# A nanobody against Gar1

The target is the H/ACA RNA-protein complex component Gar1 from a Hadesarchaea archaeon.

Target sequence: MREAARKPGGRMKRVGRLLHRTTRGLVARLEAPQKLGEPLLVRGKGEVGRIFDLFGPVSRPYALIRPRKGLGEEELASLLGKELYVEGGR

Starting nanobody, numbered sequentially along the chain: QVQLQESGGGLVQAGGSLRLSCAVSGITFSDSFMYWYRQAPGKQRELVAIIITEDLIIYADSAKGRFTISRDNTKNTVYLQMDNLKPEDTAVYYCNAIHDFVSYWGQGTQVTVSS

Structure prediction before any mutation:
């Protein structure tokens, strides 16, 4: 038996959207408070990165995201505009 | 050796203007996220503005409409133009760079706005 994708421990909660890509990072606007290090996911792609820094209003912060290993240039470009999710939202 | 050197602070009357500069050396400036923070006595440091690229600039609510962040990659310098200054803008202003996910800080420059 092979586990395909990890079943989430709860619901996926939409928390924001990717705005921009930099040389080595991604920038998002979030619609809810989040923590440094939180994994961020894109539907159909799983985890795309983790929050490196948060700034702006606590309730709607901007995030600088460190992409996970293994995302190439074409994949990073395809993420712009995508909705972001966290696991465990109920 | 990475250096961030702020300048342009000083004493100004309310309603006045100042232009802060931060000269950066020791990293590839064009690849850096550039931030301005400020800290008033007894308060937590707070974000003022971020310039990621010429097309992606983010302001704190307290800065919108009065402050303008910009950068000059030929001079490795980030600027903060502060207009219509208020006494509550009195703080030490810090330049901050994030380059390749490492954070670097300047020493700060004092801005004092008298009423």
């Amino acid at each position: 038996m092979r586990e395909a994708a990890r079943k989430p421990g709860g619901r996926m909660k939409r928390v924001g959207r990717l705005l921009h890509r930099t040389t080595r990072g991604l920038v998002a606007r979030l619609e809810a408070p989040q923590k440094l290090g939180e994994p961020l996911l894109v539907r159909g792609k799983g985890e795309v990165g983790r929050i490196f820094d948060l700034f702006g209003p606590v309730s709607r912060p901007y995030a600088l995201i460190r992409p996970r290993k293994g995302l190439g240039e074409e994949e990073l470009a395809s993420l712009l505009g995508k909705e972001l999710y966290v696991e465990g939202g109920r | 050796q990475v250096q961030l050197q702020e300048s342009g602070g000083g004493l100004v009357q309310a309603g006045g203007s100042l232009r802060l500069s931060c000269a950066v050396s020791g990293i590839t400036f064009s690849d850096s996220f550039m931030y301005w923070y400020r800290q008033a006595p007894g308060k937590q440091r707070e974000l003022v503005a971020i310039i990621i690229t010429e097309d992606l600039i983010i302001y704190a609510d307290s800065a919108k409409g009065r402050f303008t962040i910009s950068r000059d990659n030929t001079k490795n310098t980030v600027y903060l133009q502060m207009d219509n200054l208020k006494p509550e803008d009195t703080a030490v202003y810090y330049c901050n760079a994030i380059h390749d996910f490492v954070s670097y800080w300047g020493q700060g420059t004092q801005v004092t706005v008298s009423s």

All structures and outcomes here are computed, not measured.

## CDR2 beside the target's F55

The first trial makes the mutation I58F in the binder's CDR2, where isoleucine rests against the target's F55 and Y62. Is it true that this would impair recognition? No, recognition is predicted to improve. F58 keeps Y62 and trades F55 for G56 and P57, perhaps because a flat ring lies well against that stretch of backbone. This variant becomes the parent, the design on which further mutations are made.

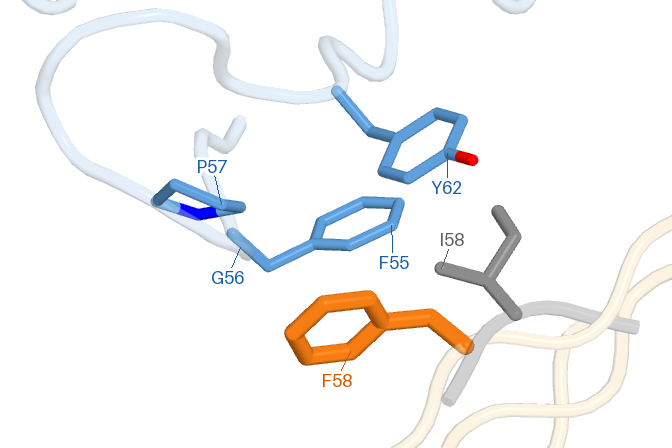
I58F near the target's F55, G56, P57 and Y62, with the old side chain gray, the new one orange and target residues blue. Dashes in these pictures mark polar contacts in a single prediction; a bond that most other predictions lack is treated as absent in the text.

Next come L56F and F58Y together. The binder's L56 touches the target's H20 and V27, while F58 touches G56, P57 and Y62. How would the pair change the interaction? It would strengthen it greatly, the prediction says. F56 meets V27, F55 and Y62, and Y58 meets F55, G56 and Y62. The two rings probably form an aromatic cluster with the target's own, though this trial cannot divide the credit. Both are carried forward.

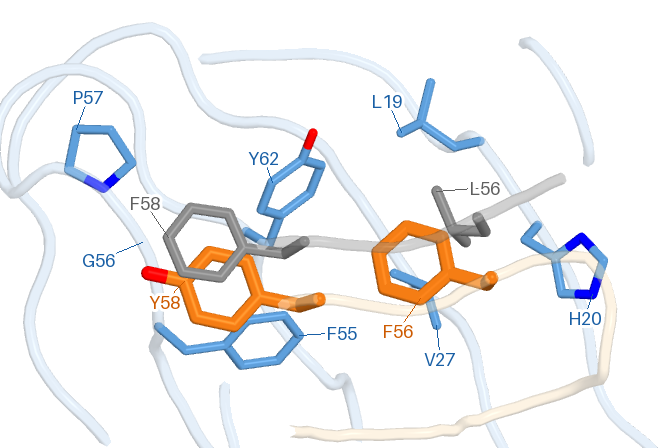
L56F and F58Y with the target's L19, H20, V27, F55, G56, P57 and Y62.

The binder's I50, also in CDR2, leans on the target's F55. Does an I50D variant hold on as well as the parent? No, it is predicted to hold far less well, and no reliable complex emerges. Burying a carboxylate against a nonpolar ring would strip away its water with little in return. I50 stays.

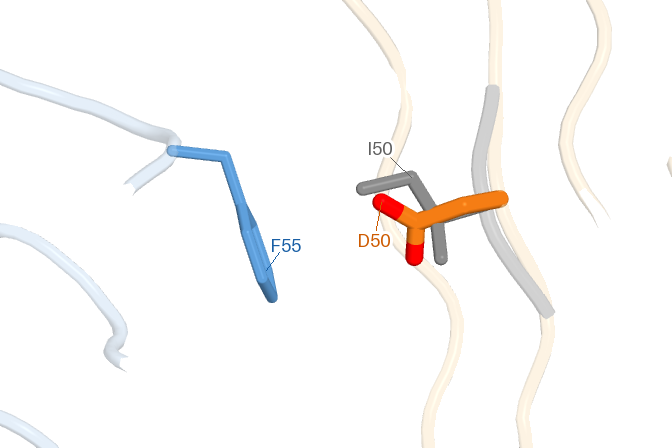
I50D laid onto the parent's pose, beside the target's F55.

## Around the target's H20 and L64

The binder's T53 in CDR2 hydrogen-bonds to the target's H20 and touches T22, while F101 in CDR3 lies against R24, F52 and L64 through P67. Would T53S with F101S impair recognition? Yes, a severe loss is predicted, and the binder's position becomes uncertain. Removing such a well-surrounded ring is a plausible cause, but T53S may contribute too. Neither is kept.

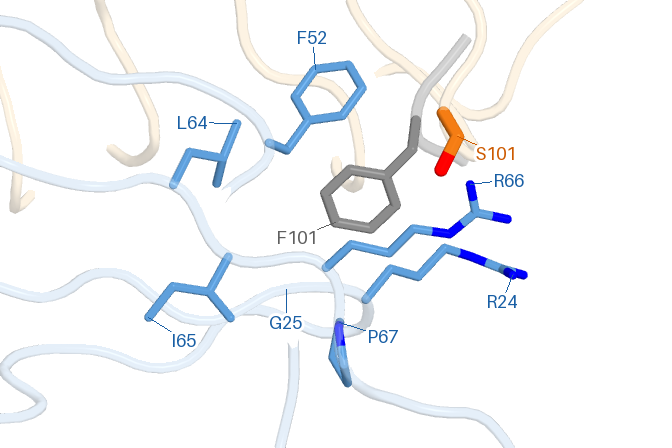
F101S laid onto the parent's pose, among the target's R24, G25, F52, L64, I65, R66 and P67.

In CDR1, F33 contacts the target's T22 and L64, and in CDR2, I50 contacts F55. What would F33L with I50F do to the interaction? They would weaken it sharply in the model, which finds no trustworthy arrangement. Leucine may leave a gap, phenylalanine may crowd its neighbors, or both. The parent is unchanged.

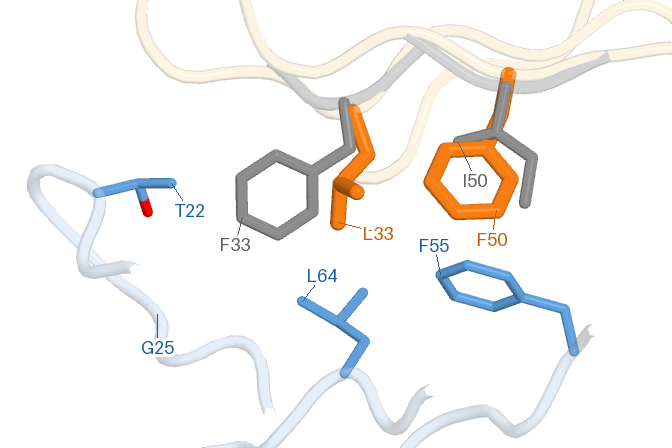
F33L and I50F laid onto the parent's pose, with the target's T22, G25, F55 and L64.

F56Y adds a hydroxyl to the binder ring that meets the target's V27, F55 and Y62. Does this variant hold on as well as before? No, its predicted hold is far weaker. Y56 leaves those partners for L19 and H20, hydrogen-bonding to the L19 backbone. Some contacts form elsewhere, but the binder's Y58 loses F55, and its D31 loses a salt bridge to the target's R24. The hydroxyl seems to draw the ring away from a better, nonpolar seat, so F56 stays.

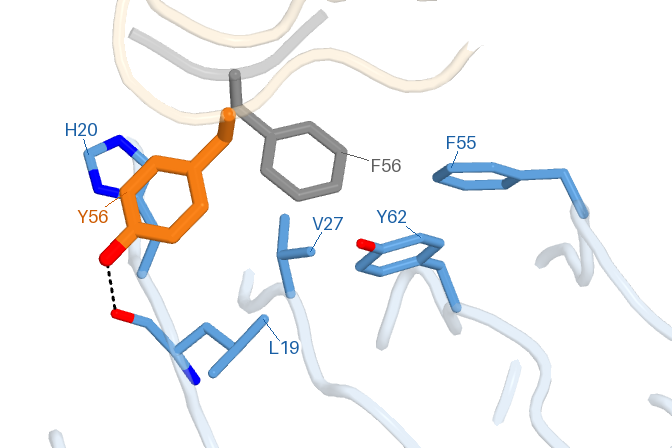
F56Y with the target's L19, H20, V27, F55 and Y62.

F101W enlarges the CDR3 ring that sits against the target's R24, F52 and L64 through P67. Is it true that recognition would suffer? No, it is predicted to improve. W101 keeps all those partners and adds G25, while the binder's F33 gains the target's R24 and its I52 gains L64. The broader indole probably fills this site more completely. This variant becomes the parent.

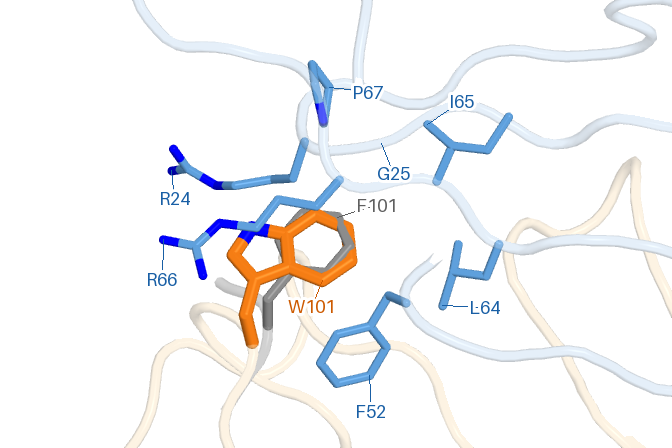
F101W among the target's R24, G25, F52, L64, I65, R66 and P67.

In this parent, the binder's F56 touches the target's H20, V27, F55 and Y62. How would F56L, restoring the starting residue, change the interaction? It is expected to weaken it. Leucine reaches only H20 and V27, and the binder's I52 loses the target's L64. Nonpolar character alone appears insufficient, which suggests that the ring at 56 contributed to the earlier paired gain. F56 is retained.

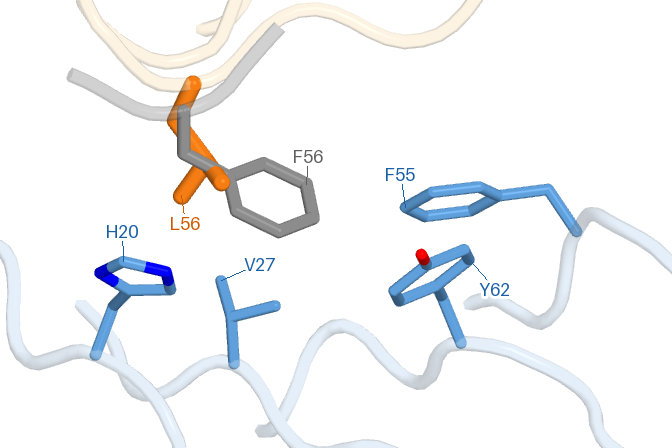
F56L with the target's H20, V27, F55 and Y62.

## CDR1 and its neighbors in CDR2

The binder's Y35 in CDR1 hydrogen-bonds to the target's D53, and I50 touches F55. Does a variant with Y35W and I50L hold on as well as the parent? No, it is predicted to hold less well. L50 still meets F55, and W35 touches D53 and F55, but the hydrogen bond is gone. The binder's F33 and I52 also lose the target's R24 and L64, respectively. The missing bond may matter, although either mutation could be responsible. Both are dropped.

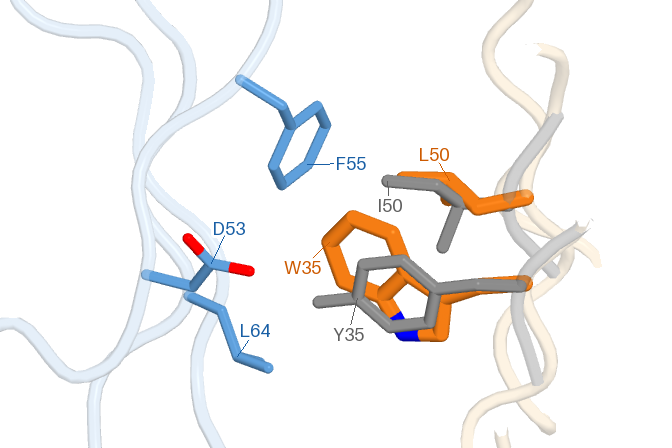
Y35W and I50L with the target's D53, F55 and L64.

F33Y puts a hydroxyl on the CDR1 ring lying against the target's R24 and L64. Would that impair recognition? Yes, heavily, according to the prediction, and the complex can no longer be modelled with confidence. No new contacts can be read, but the site may lack room or a partner for the hydroxyl. F33 stays.

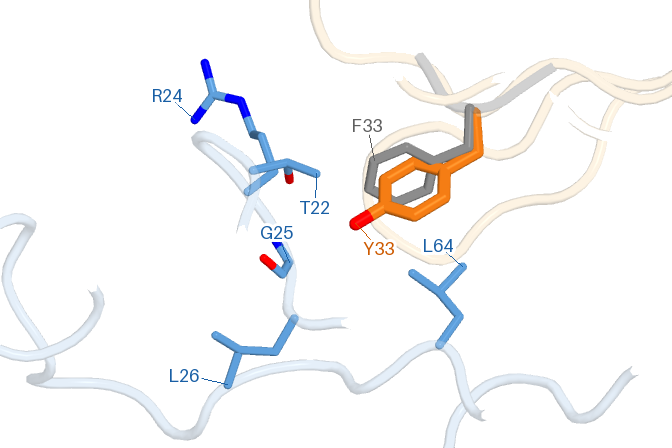
F33Y laid onto the parent's pose, near the target's T22, R24, G25, L26 and L64.

Another trial combines F33S and F56L, replacing the binder's ring on the target's R24 and L64 and its ring on H20, V27, F55 and Y62. How would the interaction change? It would be much weaker by prediction, with no dependable binding position. F56L alone costs less, so the small, polar serine probably adds damage by removing packing. Neither is adopted.

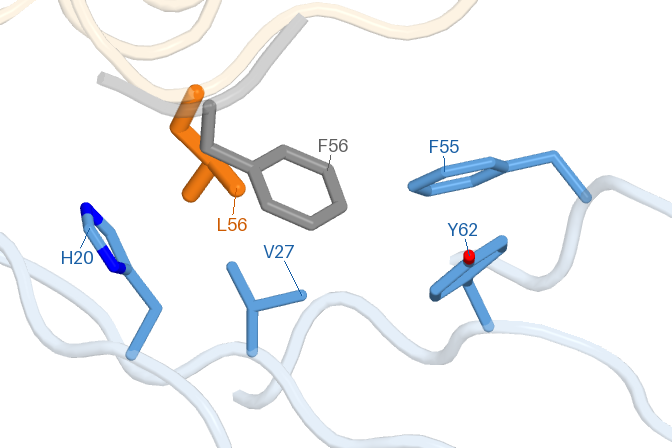
F56L laid onto the parent's pose, with the target's H20, V27, F55 and Y62.

F56T places a short, polar side chain where the binder's ring spans the target's H20, V27, F55 and Y62. Does the variant hold on just as well? No, the computed hold is far poorer. T56 hydrogen-bonds to H20 but loses the other partners, and the binder's W101 loses the target's I65. As with tyrosine, a new hydrogen bond apparently cannot repay the lost packing. The parent stands.

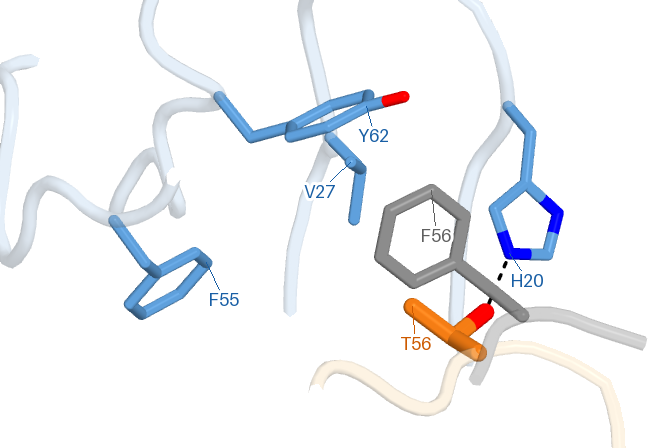
F56T with the target's H20, V27, F55 and Y62.

Now Y35W comes alone, replacing the binder tyrosine that bonds to the target's D53. Is it true that this would impair recognition? Yes, predicted recognition declines. W35 touches L64 instead of D53, and the binder's F33 and I52 again lose the target's R24 and L64. Y35W therefore causes a setback without I50L, probably because the indole cannot put a hydrogen-bond donor where tyrosine does. Y35 remains.

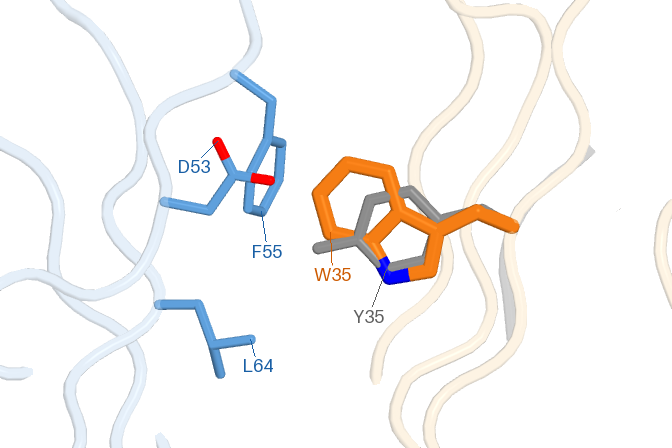
Y35W with the target's D53, F55 and L64.

## CDR2 and CDR3 along the target's strands

The binder's Y58 covers the target's F55, G56 and Y62. How would Y58M change the interaction? It would weaken it greatly in the calculation. Methionine keeps F55 and Y62 but misses G56, much as the starting isoleucine does. That small difference in contacts hardly explains so large a drop, though a rigid, flat ring may fit better than a flexible chain. Y58 is kept.

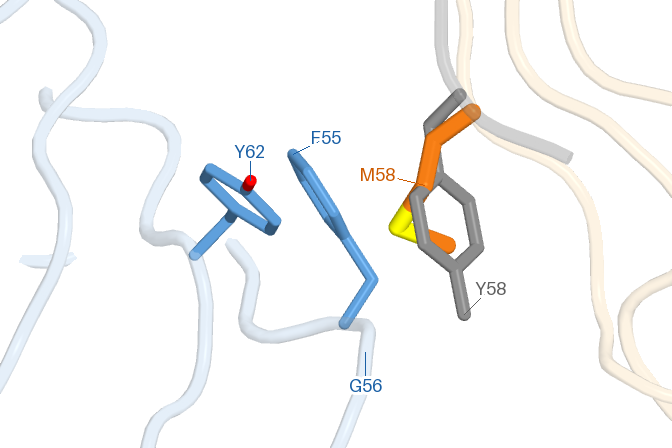
Y58M with the target's F55, G56 and Y62.

In this parent, the binder's T53 touches the target's T22, and F56 touches H20, V27, F55 and Y62. Does a variant with T53D and F56V hold on as well? No, it is expected to hold far less well. The new aspartate only grazes T22 and T23, and valine reaches just H20. This fits the other losses at binder position 56, but the aspartate's share is unknown. Both are discarded.

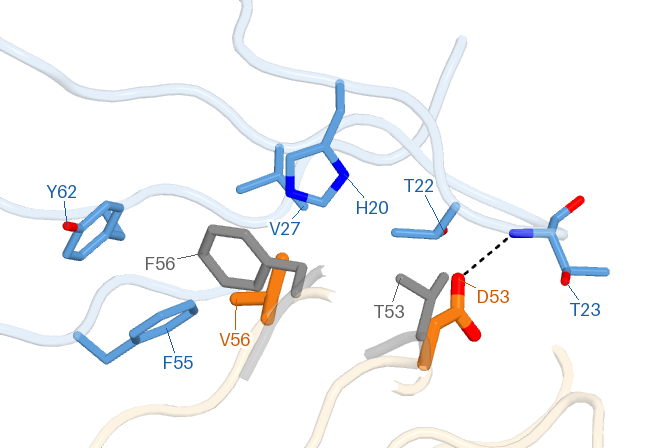
F56V and T53D with the target's H20, T22, T23, V27, F55 and Y62.

I98R brings a positive charge to CDR3, where isoleucine rests on the target's F52. Would it impair recognition? Yes, the predicted loss is large. R98 forms a salt bridge with the target's D53 but gives up F52, and the binder's I52 loses the target's L64. The charge pair probably cannot offset the lost nonpolar contact and the cost of partly burying arginine. I98 stays.

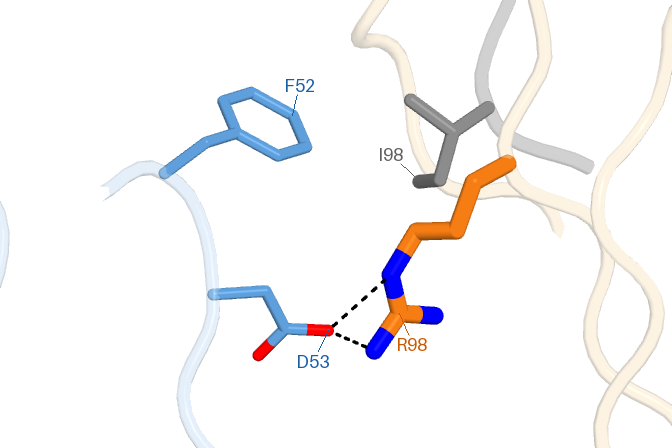
I98R with the target's F52 and D53.

## The whole interface

The best design differs from the start by L56F, I58Y and F101W. Its predicted binding is far better, and its interface is modelled with confidence.

Final sequence: QVQLQESGGGLVQAGGSLRLSCAVSGITFSDSFMYWYRQAPGKQRELVAIIITEDFIYYADSAKGRFTISRDNTKNTVYLQMDNLKPEDTAVYYCNAIHDWVSYWGQGTQVTVSS

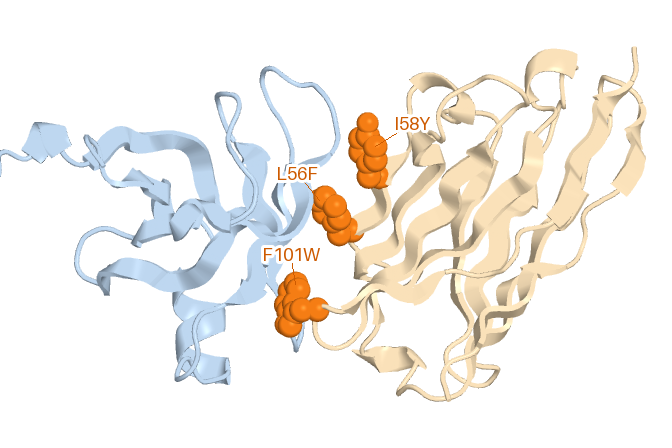
The final complex, with the target pale blue, the binder pale orange and side chains that differ from the start as orange spheres.

The predictions favor a binder that lays aromatic rings across this target's largely nonpolar strands. Binder position 56 does best with phenylalanine spanning the target's H20, V27, F55 and Y62, and position 58 with a ring near G56 and Y62, tyrosine in the best design. Position 101 prefers tryptophan against R24, G25, F52 and L64 through P67.

Around these, the predictions favor keeping the binder's F33 against R24 and L64, and its nonpolar I50 and I98 against F55 and F52. The binder's Y35 supplies a hydrogen bond to the target's D53. Its D31 forms a salt bridge with R24, though no trial tests that residue.

The changes to avoid, on these predictions, are non-aromatic replacements for the binder's rings, a hydroxyl on the ring at 33 or 56, tryptophan at 35, and aspartate at 50 or arginine at 98. On this surface, a new hydrogen bond or salt bridge appears to be a poor trade for nonpolar packing.